# Reading a nanobody interface, one variant at a time

The target is a bacterial DUF302 domain-containing protein.

Target sequence: MKRFLLISVLCGVSLPLWAMGEGMTRVQSAFSVTETLDRLEGVLQRNGLTVFARIDHRAGAERVDLSIPDTQVLVFGNPRVGTRLMQCAPSVAIDLPLKALSWQDPAGQVWLAYNTSAYLKQRHRIKGCDSILSNMTQGLRTWATKAVTP

Starting nanobody, numbered sequentially along the chain: QVQLQESGGGLVQAGGSLRLSCATSTHLSNIRLVAWFRQAPGKEREFVAVLGIGSGFTDYANSVKNRFTISRDNAKNTVYLQMNSLKPEDTAVYYCAALEKLKGSYVQLLKYNWGQGTQVTVSS

The predicted pose of the binder on its target:
Amino acid sequence: MKRFLLISVLCGVSLPLWAMGEGMTRVQSAFSVTETLDRLEGVLQRNGLTVFARIDHRAGAERVDLSIPDTQVLVFGNPRVGTRLMQCAPSVAIDLPLKALSWQDPAGQVWLAYNTSAYLKQRHRIKGCDSILSNMTQGLRTWATKAVTP
Amino acid sequence: QVQLQESGGGLVQAGGSLRLSCATSTHLSNIRLVAWFRQAPGKEREFVAVLGIGSGFTDYANSVKNRFTISRDNAKNTVYLQMNSLKPEDTAVYYCAALEKLKGSYVQLLKYNWGQGTQVTVSS
């Protein structure tokens, strides 16, 4: 296929299509959107994180006479960890506190997603916080898995 | 605003049992999550157990796993913490905390409602 053959011929580089979704991890949930995030709230509390807010985008859509499937965001964090990240790169503040998204797709499958620590590192050119970012990666994976499985 | 009242604390010998109660001012169907925390003198407050009211999800701190059980009685609007095989290290003020059911707002700030605490003292 020759979509941009000239570009590929010049550099010899092809980007894998799955890389277009980079920046977020998503996992399937066995539960409804509300229950997925209720479970995640419990898991986060167990692990010493603070939950700050819930955003119900379907309720927001209904206020303007539009409709979407259930779509919610949980806002959470740890002020100590967040402050350490902002010391490494002040611009990371635009992406804090952390957020988890749960939504139901058109086929009825429920998903849970969050921004990866790699995304935060790349976007904000974070330097000197690699252990914090590694711990976040491990924690987010563990917490998401517990929220989405029985 | 949901009010929480703990009871059932007291003095007990090591190896003994206590059951703490967290009575809520509203039906449990109006609550999403109840958790127990504890704070020993000179220490930070720490997580003990959590119950998701709608889902039935439970979790426990490693230090209490297999000794403590969280449960509920919907008719009494009460959540319990059954504490077995108590150790002196379990000595603390125990607090319950709750998150109310979502009210269908576009944005809802999440604010835990806290009880006053009940003292548990485990003598060696």

Every structure and binding outcome here comes from computation, and none has been measured experimentally.

## 1. Y106->R

Problem: The starting nanobody is our first incumbent, the design to beat. What happens if its CDR3 tyrosine Y106 becomes arginine?

Solution: The modelled interaction gets much weaker. Y106 lies against target I55, D56, H57 and G60, and its backbone hydrogen-bonds to that of D56. The variant has no reliable pose to inspect, but a flexible, charged chain is probably a poor substitute for a broad ring.

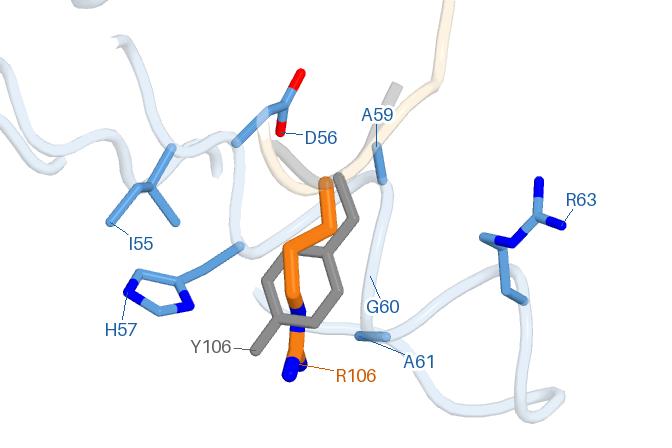
Y106->R near target I55, D56, H57 and G60, with the old side chain gray, the new one orange and target residues blue. In every panel, a dashed line is a polar contact in that particular model; the text counts only contacts that most of the models share.

## 2. R32->Q/Y106->Q

Problem: How does the nanobody fare with glutamine at both CDR1 position 32 and CDR3 position 106?

Solution: This pair weakens the modelled interaction. R32 forms salt bridges with target D38 and E41, which neutral glutamine cannot do, and the Y106 ring disappears too. With the pose uncertain, either loss could be responsible.

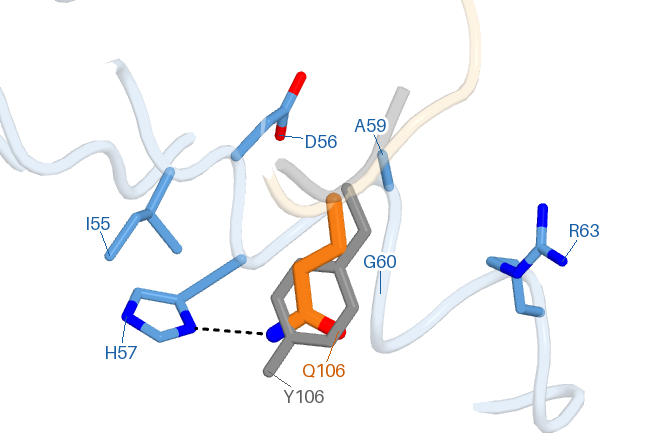
Y106->Q beside target I55, D56, H57 and G60.

## 3. S105->P

Problem: What does proline do at position 105 of CDR3?

Solution: The modelled interaction becomes far weaker, and no dependable pose emerges. S105 only grazes target D56 and A59, so lost contacts explain little. Proline restricts the backbone and may disturb the placement of neighbouring Y106.

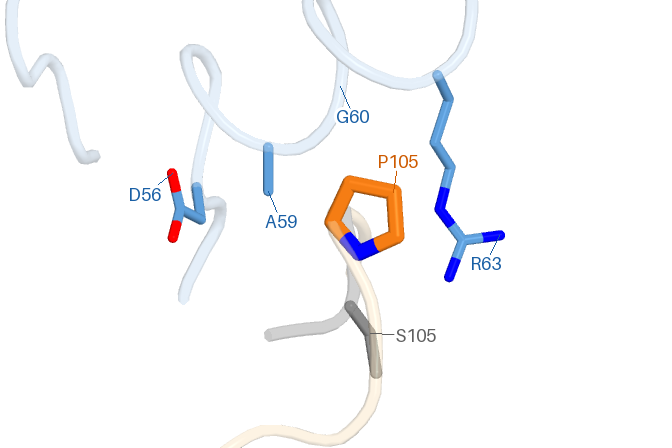
S105->P near target D56 and A59.

## 4. L102->P/Y112->D

Problem: What follows from placing proline and aspartate at these two CDR3 positions?

Solution: The result is a weaker modelled interaction. In the incumbent, L102 rests on target R54, while Y112 both packs against and hydrogen-bonds to target Q45. Proline could distort the loop, and aspartate lacks tyrosine's reach, but the variant's pose is too uncertain to test either idea.

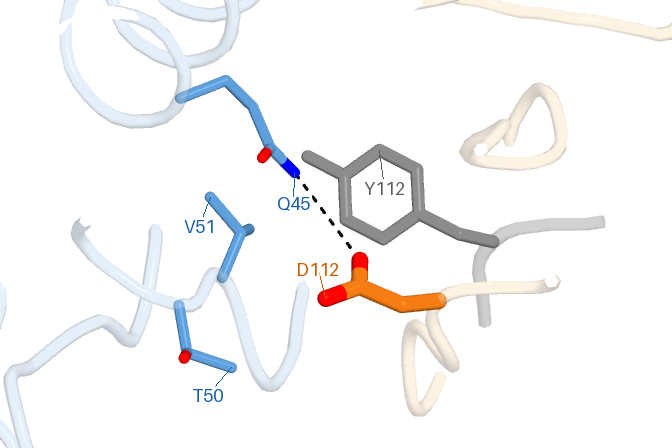
Y112->D near target Q45 and V51.

## 5. L102->W/Y112->A

Problem: What if the same positions take tryptophan and alanine?

Solution: Again the modelled interaction gets weaker, with no trustworthy pose. Alanine cannot reproduce the Y112 contacts with target Q45, and tryptophan may crowd target R54. Both variants lacking Y112 suffer, although both also change L102.

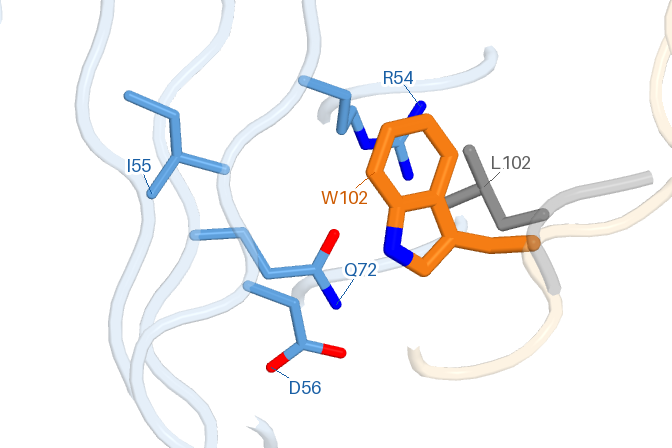
L102->W near target R54, D56 and Q72.

## 6. G52->A/K101->R

Problem: How do an added methyl group in CDR2 and a lysine-to-arginine swap in CDR3 affect the design?

Solution: The modelled interaction gets stronger, and this variant becomes the incumbent. Neither original residue contacts the target consistently. A52 now brushes target D38, while R101 still has no stable partner. Elsewhere, binder R32, F47 and S55 gain packing on target D38, Q45 and R39, respectively. The nanobody may sit more snugly against this helix, though neither mutation can be credited alone.

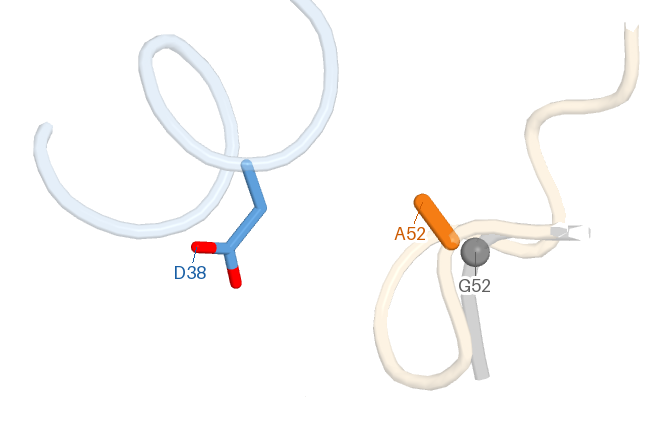
G52->A beside target D38.

## 7. L102->T

Problem: What happens when CDR3 leucine 102 becomes the smaller, polar threonine?

Solution: The modelled interaction is essentially unchanged, so the incumbent stays. Position 102 loses its packing on target R54, while binder R32 picks up packing there and binder L33 reaches target G42. The leucine seems dispensable, which casts more suspicion on the loss of Y112 in variants 4 and 5.

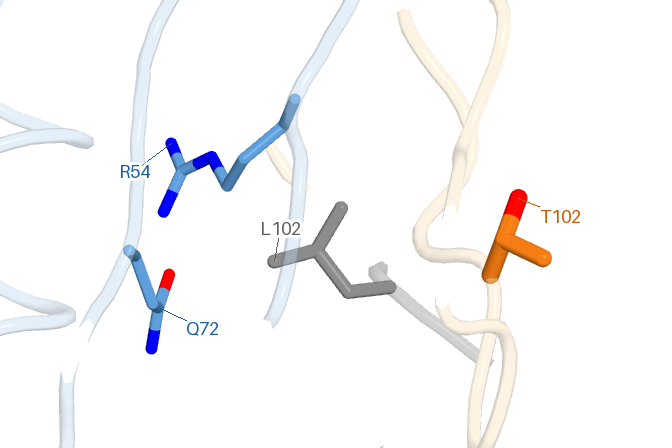
L102->T near target R54 and Q72.

## 8. Q108->W

Problem: How does tryptophan compare with glutamine at CDR3 position 108?

Solution: It makes the modelled interaction much weaker. Both residues form the same backbone hydrogen bond with target R54, so the contacts do not explain the drop. A bulky ring may be hard to accommodate beside the target strand.

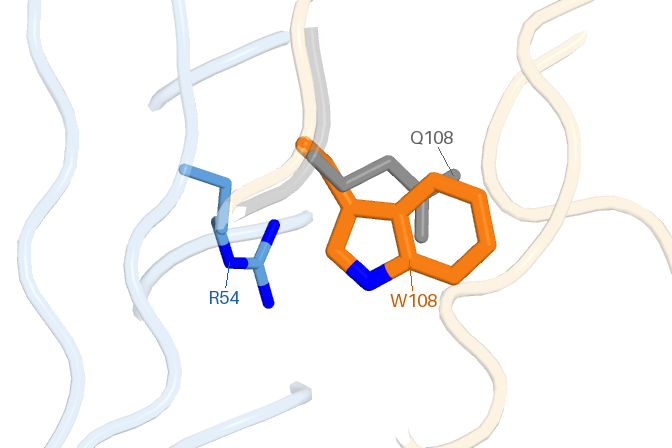
Q108->W beside target R54.

## 9. G54->R

Problem: What comes of giving the nanobody's CDR2 glycine 54 an arginine side chain?

Solution: A stronger modelled interaction results, and the mutation joins the incumbent. The glycine barely reaches target E35, whereas arginine packs on target T34. Its positive charge plausibly suits a neighbourhood containing target E35 and D38. The gain comes even though binder R32 loses packing on D38 and binder R101 approaches the similarly charged target R54.

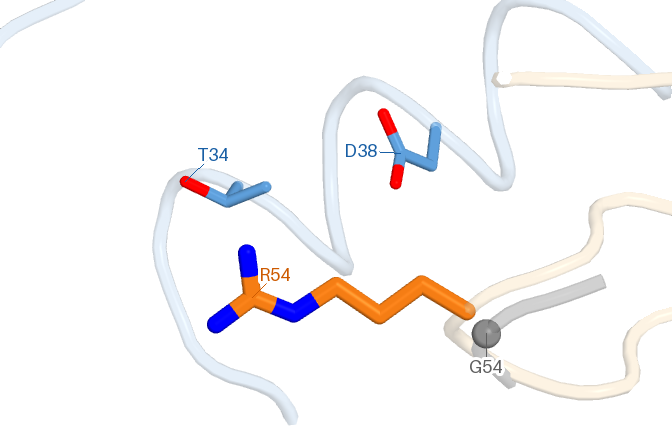
G54->R near target T34 and D38.

## 10. V50->R

Problem: And what does arginine do in place of CDR2 valine 50?

Solution: Here the modelled interaction weakens sharply. R50 keeps valine's packing on target G42 and adds a hydrogen bond to target Q45, and binder Y106 and L110 also gain contacts. However, binder F57 loses target G42 and V43, and binder F47 loses Q45. The long side chain seems to displace its aromatic neighbours, at a cost the new bonds cannot repay.

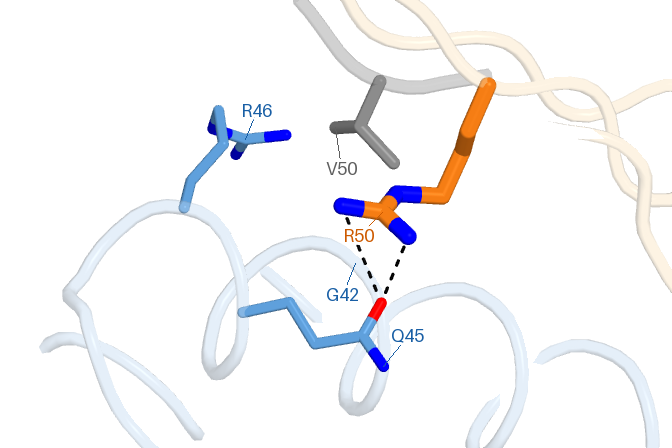
V50->R near target G42, Q45 and R46.

## 11. Y106->L

Problem: How does leucine, hydrophobic but not aromatic, fare at CDR3 position 106?

Solution: The modelled interaction gets weaker. L106 preserves the backbone bond to target D56 and the packing on I55, H57 and G60, but no longer packs on D56 itself. Binder L33 gains contact with target G42. Taken with the arginine and glutamine variants, this suggests that the site prefers tyrosine's broad, flat ring.

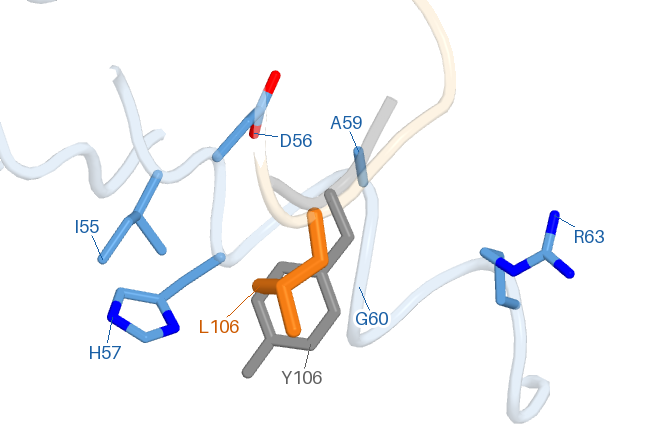
Y106->L beside target I55, D56, H57 and G60.

## 12. R101->A

Problem: What happens if CDR3 arginine 101 is trimmed to alanine?

Solution: The modelled interaction holds about level, and R101 stays. In the current incumbent it forms a salt bridge with target D38 but also lies near positively charged target R54. Alanine removes both attraction and repulsion, which may cancel, while nearby packing shifts. This hints that A52 mattered more in variant 6, although the background has since changed.

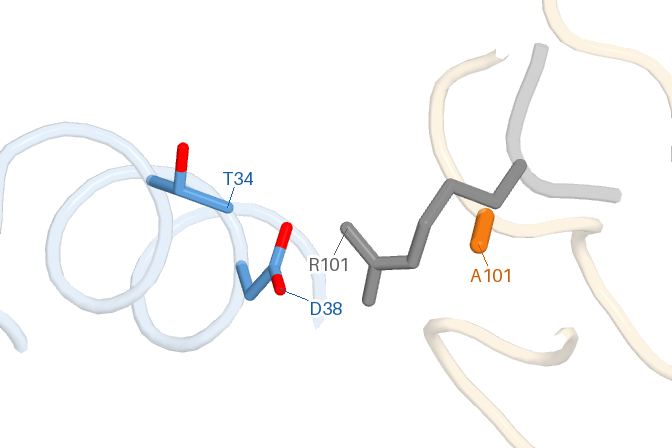
R101->A near target T34 and D38.

## 13. S55->I/F57->V

Problem: What do two branched, hydrophobic residues do at these CDR2 positions?

Solution: They leave the modelled interaction far weaker, with no convincing pose. S55 sits against target E35 and R39, and F57 covers R39, G42 and V43. Valine probably cannot span that surface, and isoleucine may fit badly among charged residues. The two effects cannot be separated.

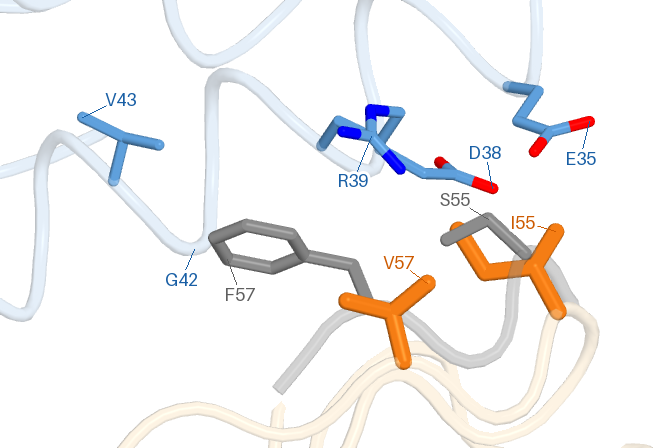
S55->I/F57->V near target E35, R39, G42 and V43.

## 14. D59->E/Q108->W

Problem: What is the effect of lengthening the acid at CDR2 position 59 while placing tryptophan at CDR3 position 108?

Solution: The modelled interaction is much weaker. E59 keeps aspartate's packing on target R46 and salt bridge with K146, and adds a bridge to R46 and packing on V43. W108 keeps its backbone bond but loses glutamine's packing on target R54, and binder R101 loses its bridge to target D38. Tryptophan alone was costly in variant 8, so it is the likelier cause, and the value of E59 remains unknown.

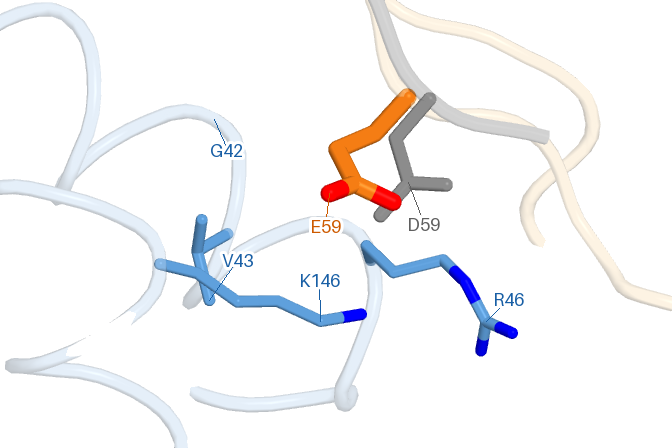
D59->E near target V43, R46 and K146.

## 15. L99->R

Problem: How does replacing CDR3 leucine 99 with arginine play out?

Solution: The modelled interaction grows stronger, giving a new incumbent. Leucine only skims target E41, whereas arginine packs against it and forms a salt bridge, a likely source of the gain. Binder R32 and R54 also gain packing on target D38 and E35, respectively. Binder R101 gives up both its D38 bridge and its unfavorable closeness to target R54.

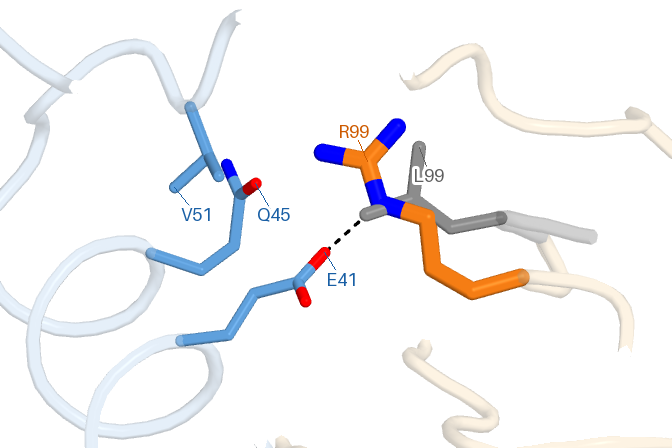
L99->R near target E41, Q45 and V51.

## 16. S55->A/S105->A

Problem: What happens when serines in CDR2 and CDR3 lose their hydroxyl groups?

Solution: Little changes in the modelled interaction, and the incumbent remains. A55 keeps the packing on target R39 and adds E35, while A105 grazes target D56 and A59 just as serine does. Other contacts come and go. Neither hydroxyl appears essential, which fits a backbone explanation for the proline result in variant 3.

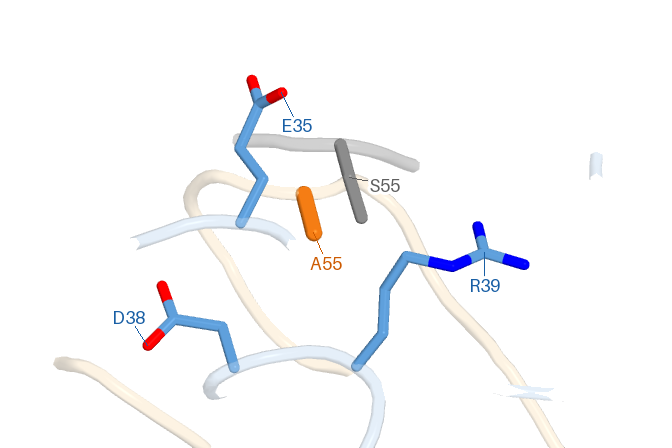
S55->A near target E35, D38 and R39.

## 17. L102->F/L110->Y

Problem: How do aromatic rings compare with these two CDR3 leucines?

Solution: With them, the modelled interaction gets weaker. F102 loses leucine's contact with target R54. Y110 retains the backbone bond to target F52 and the packing along that strand, adding contacts with E41 and V51 and a hydrogen bond to R54. Yet binder R32 loses its salt bridge to E41, and binder Y106 loses a hydrogen bond to target H57. The larger residue at 110 may unsettle these pairings, though F102 could also contribute.

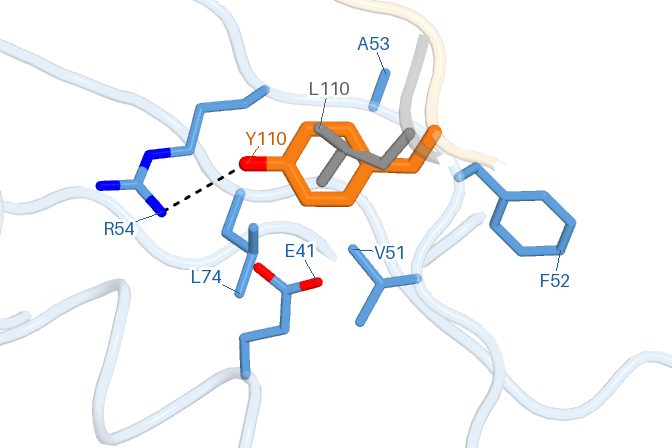
L110->Y near target E41, V51, F52, A53 and R54.

## 18. F57->H/V107->L

Problem: What results from histidine at CDR2 position 57 together with leucine at CDR3 position 107?

Solution: The modelled interaction becomes much weaker. Binder H57 keeps phenylalanine's contact with target R39 but loses G42 and V43. L107, like valine, only brushes the target strand around R54 and I55. The smaller, more polar ring at 57 is the likelier cause, though it is not tested alone.

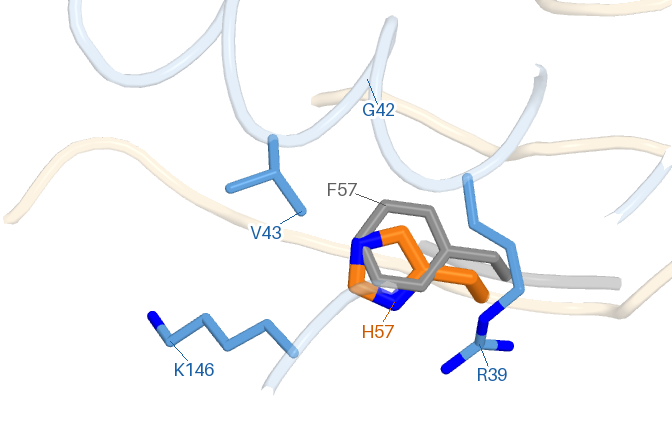
F57->H near target R39, G42 and V43.

## What this target wants from a binder

The best design is variant 15, which carries G52->A/G54->R/L99->R/K101->R. Its modelled interaction is far stronger than the starting nanobody's, and its interface is confidently predicted.

Final sequence: QVQLQESGGGLVQAGGSLRLSCATSTHLSNIRLVAWFRQAPGKEREFVAVLAIRSGFTDYANSVKNRFTISRDNAKNTVYLQMNSLKPEDTAVYYCAARERLKGSYVQLLKYNWGQGTQVTVSS

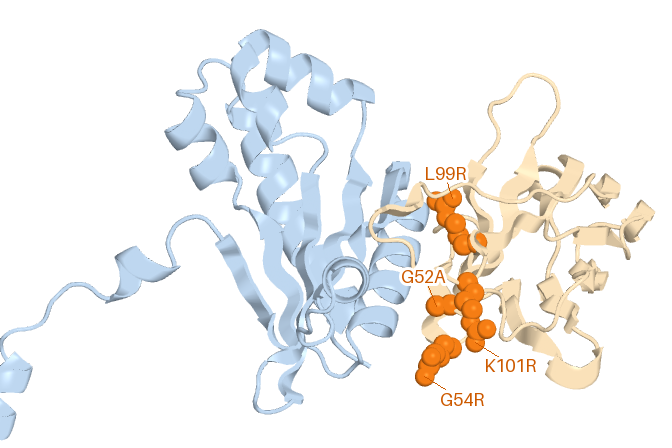
The final complex, with the target pale blue, the nanobody pale orange and side chains that differ from the start shown as orange spheres.

The predictions favor positive charge facing the acidic residues of the target helix. In the final model, binder R54 pairs with E35, R32 with D38 and E41, and R99 with E41. Further along, the charges reverse, and binder D59 pairs with target R46 and K146. Between these regions, the models favor compact V50 and the hydrophobic ring of F57 over target G42, with binder F47 and Y112 against target Q45.

Along the target strand, binder Y106, Q108 and L110 make backbone hydrogen bonds to D56, R54 and F52, respectively. Their side chains appear to matter too: tyrosine is preferred at 106, and the models support keeping glutamine at 108 and leucine at 110.

Binder positions 55, 101, 102 and 105 tolerate the small replacements tried. The predictions argue against proline at 105, tryptophan at 108 and arginine at 50 or 106, and, less directly, against losing F57 or Y112. They also discourage accepting a new contact when it displaces established ones.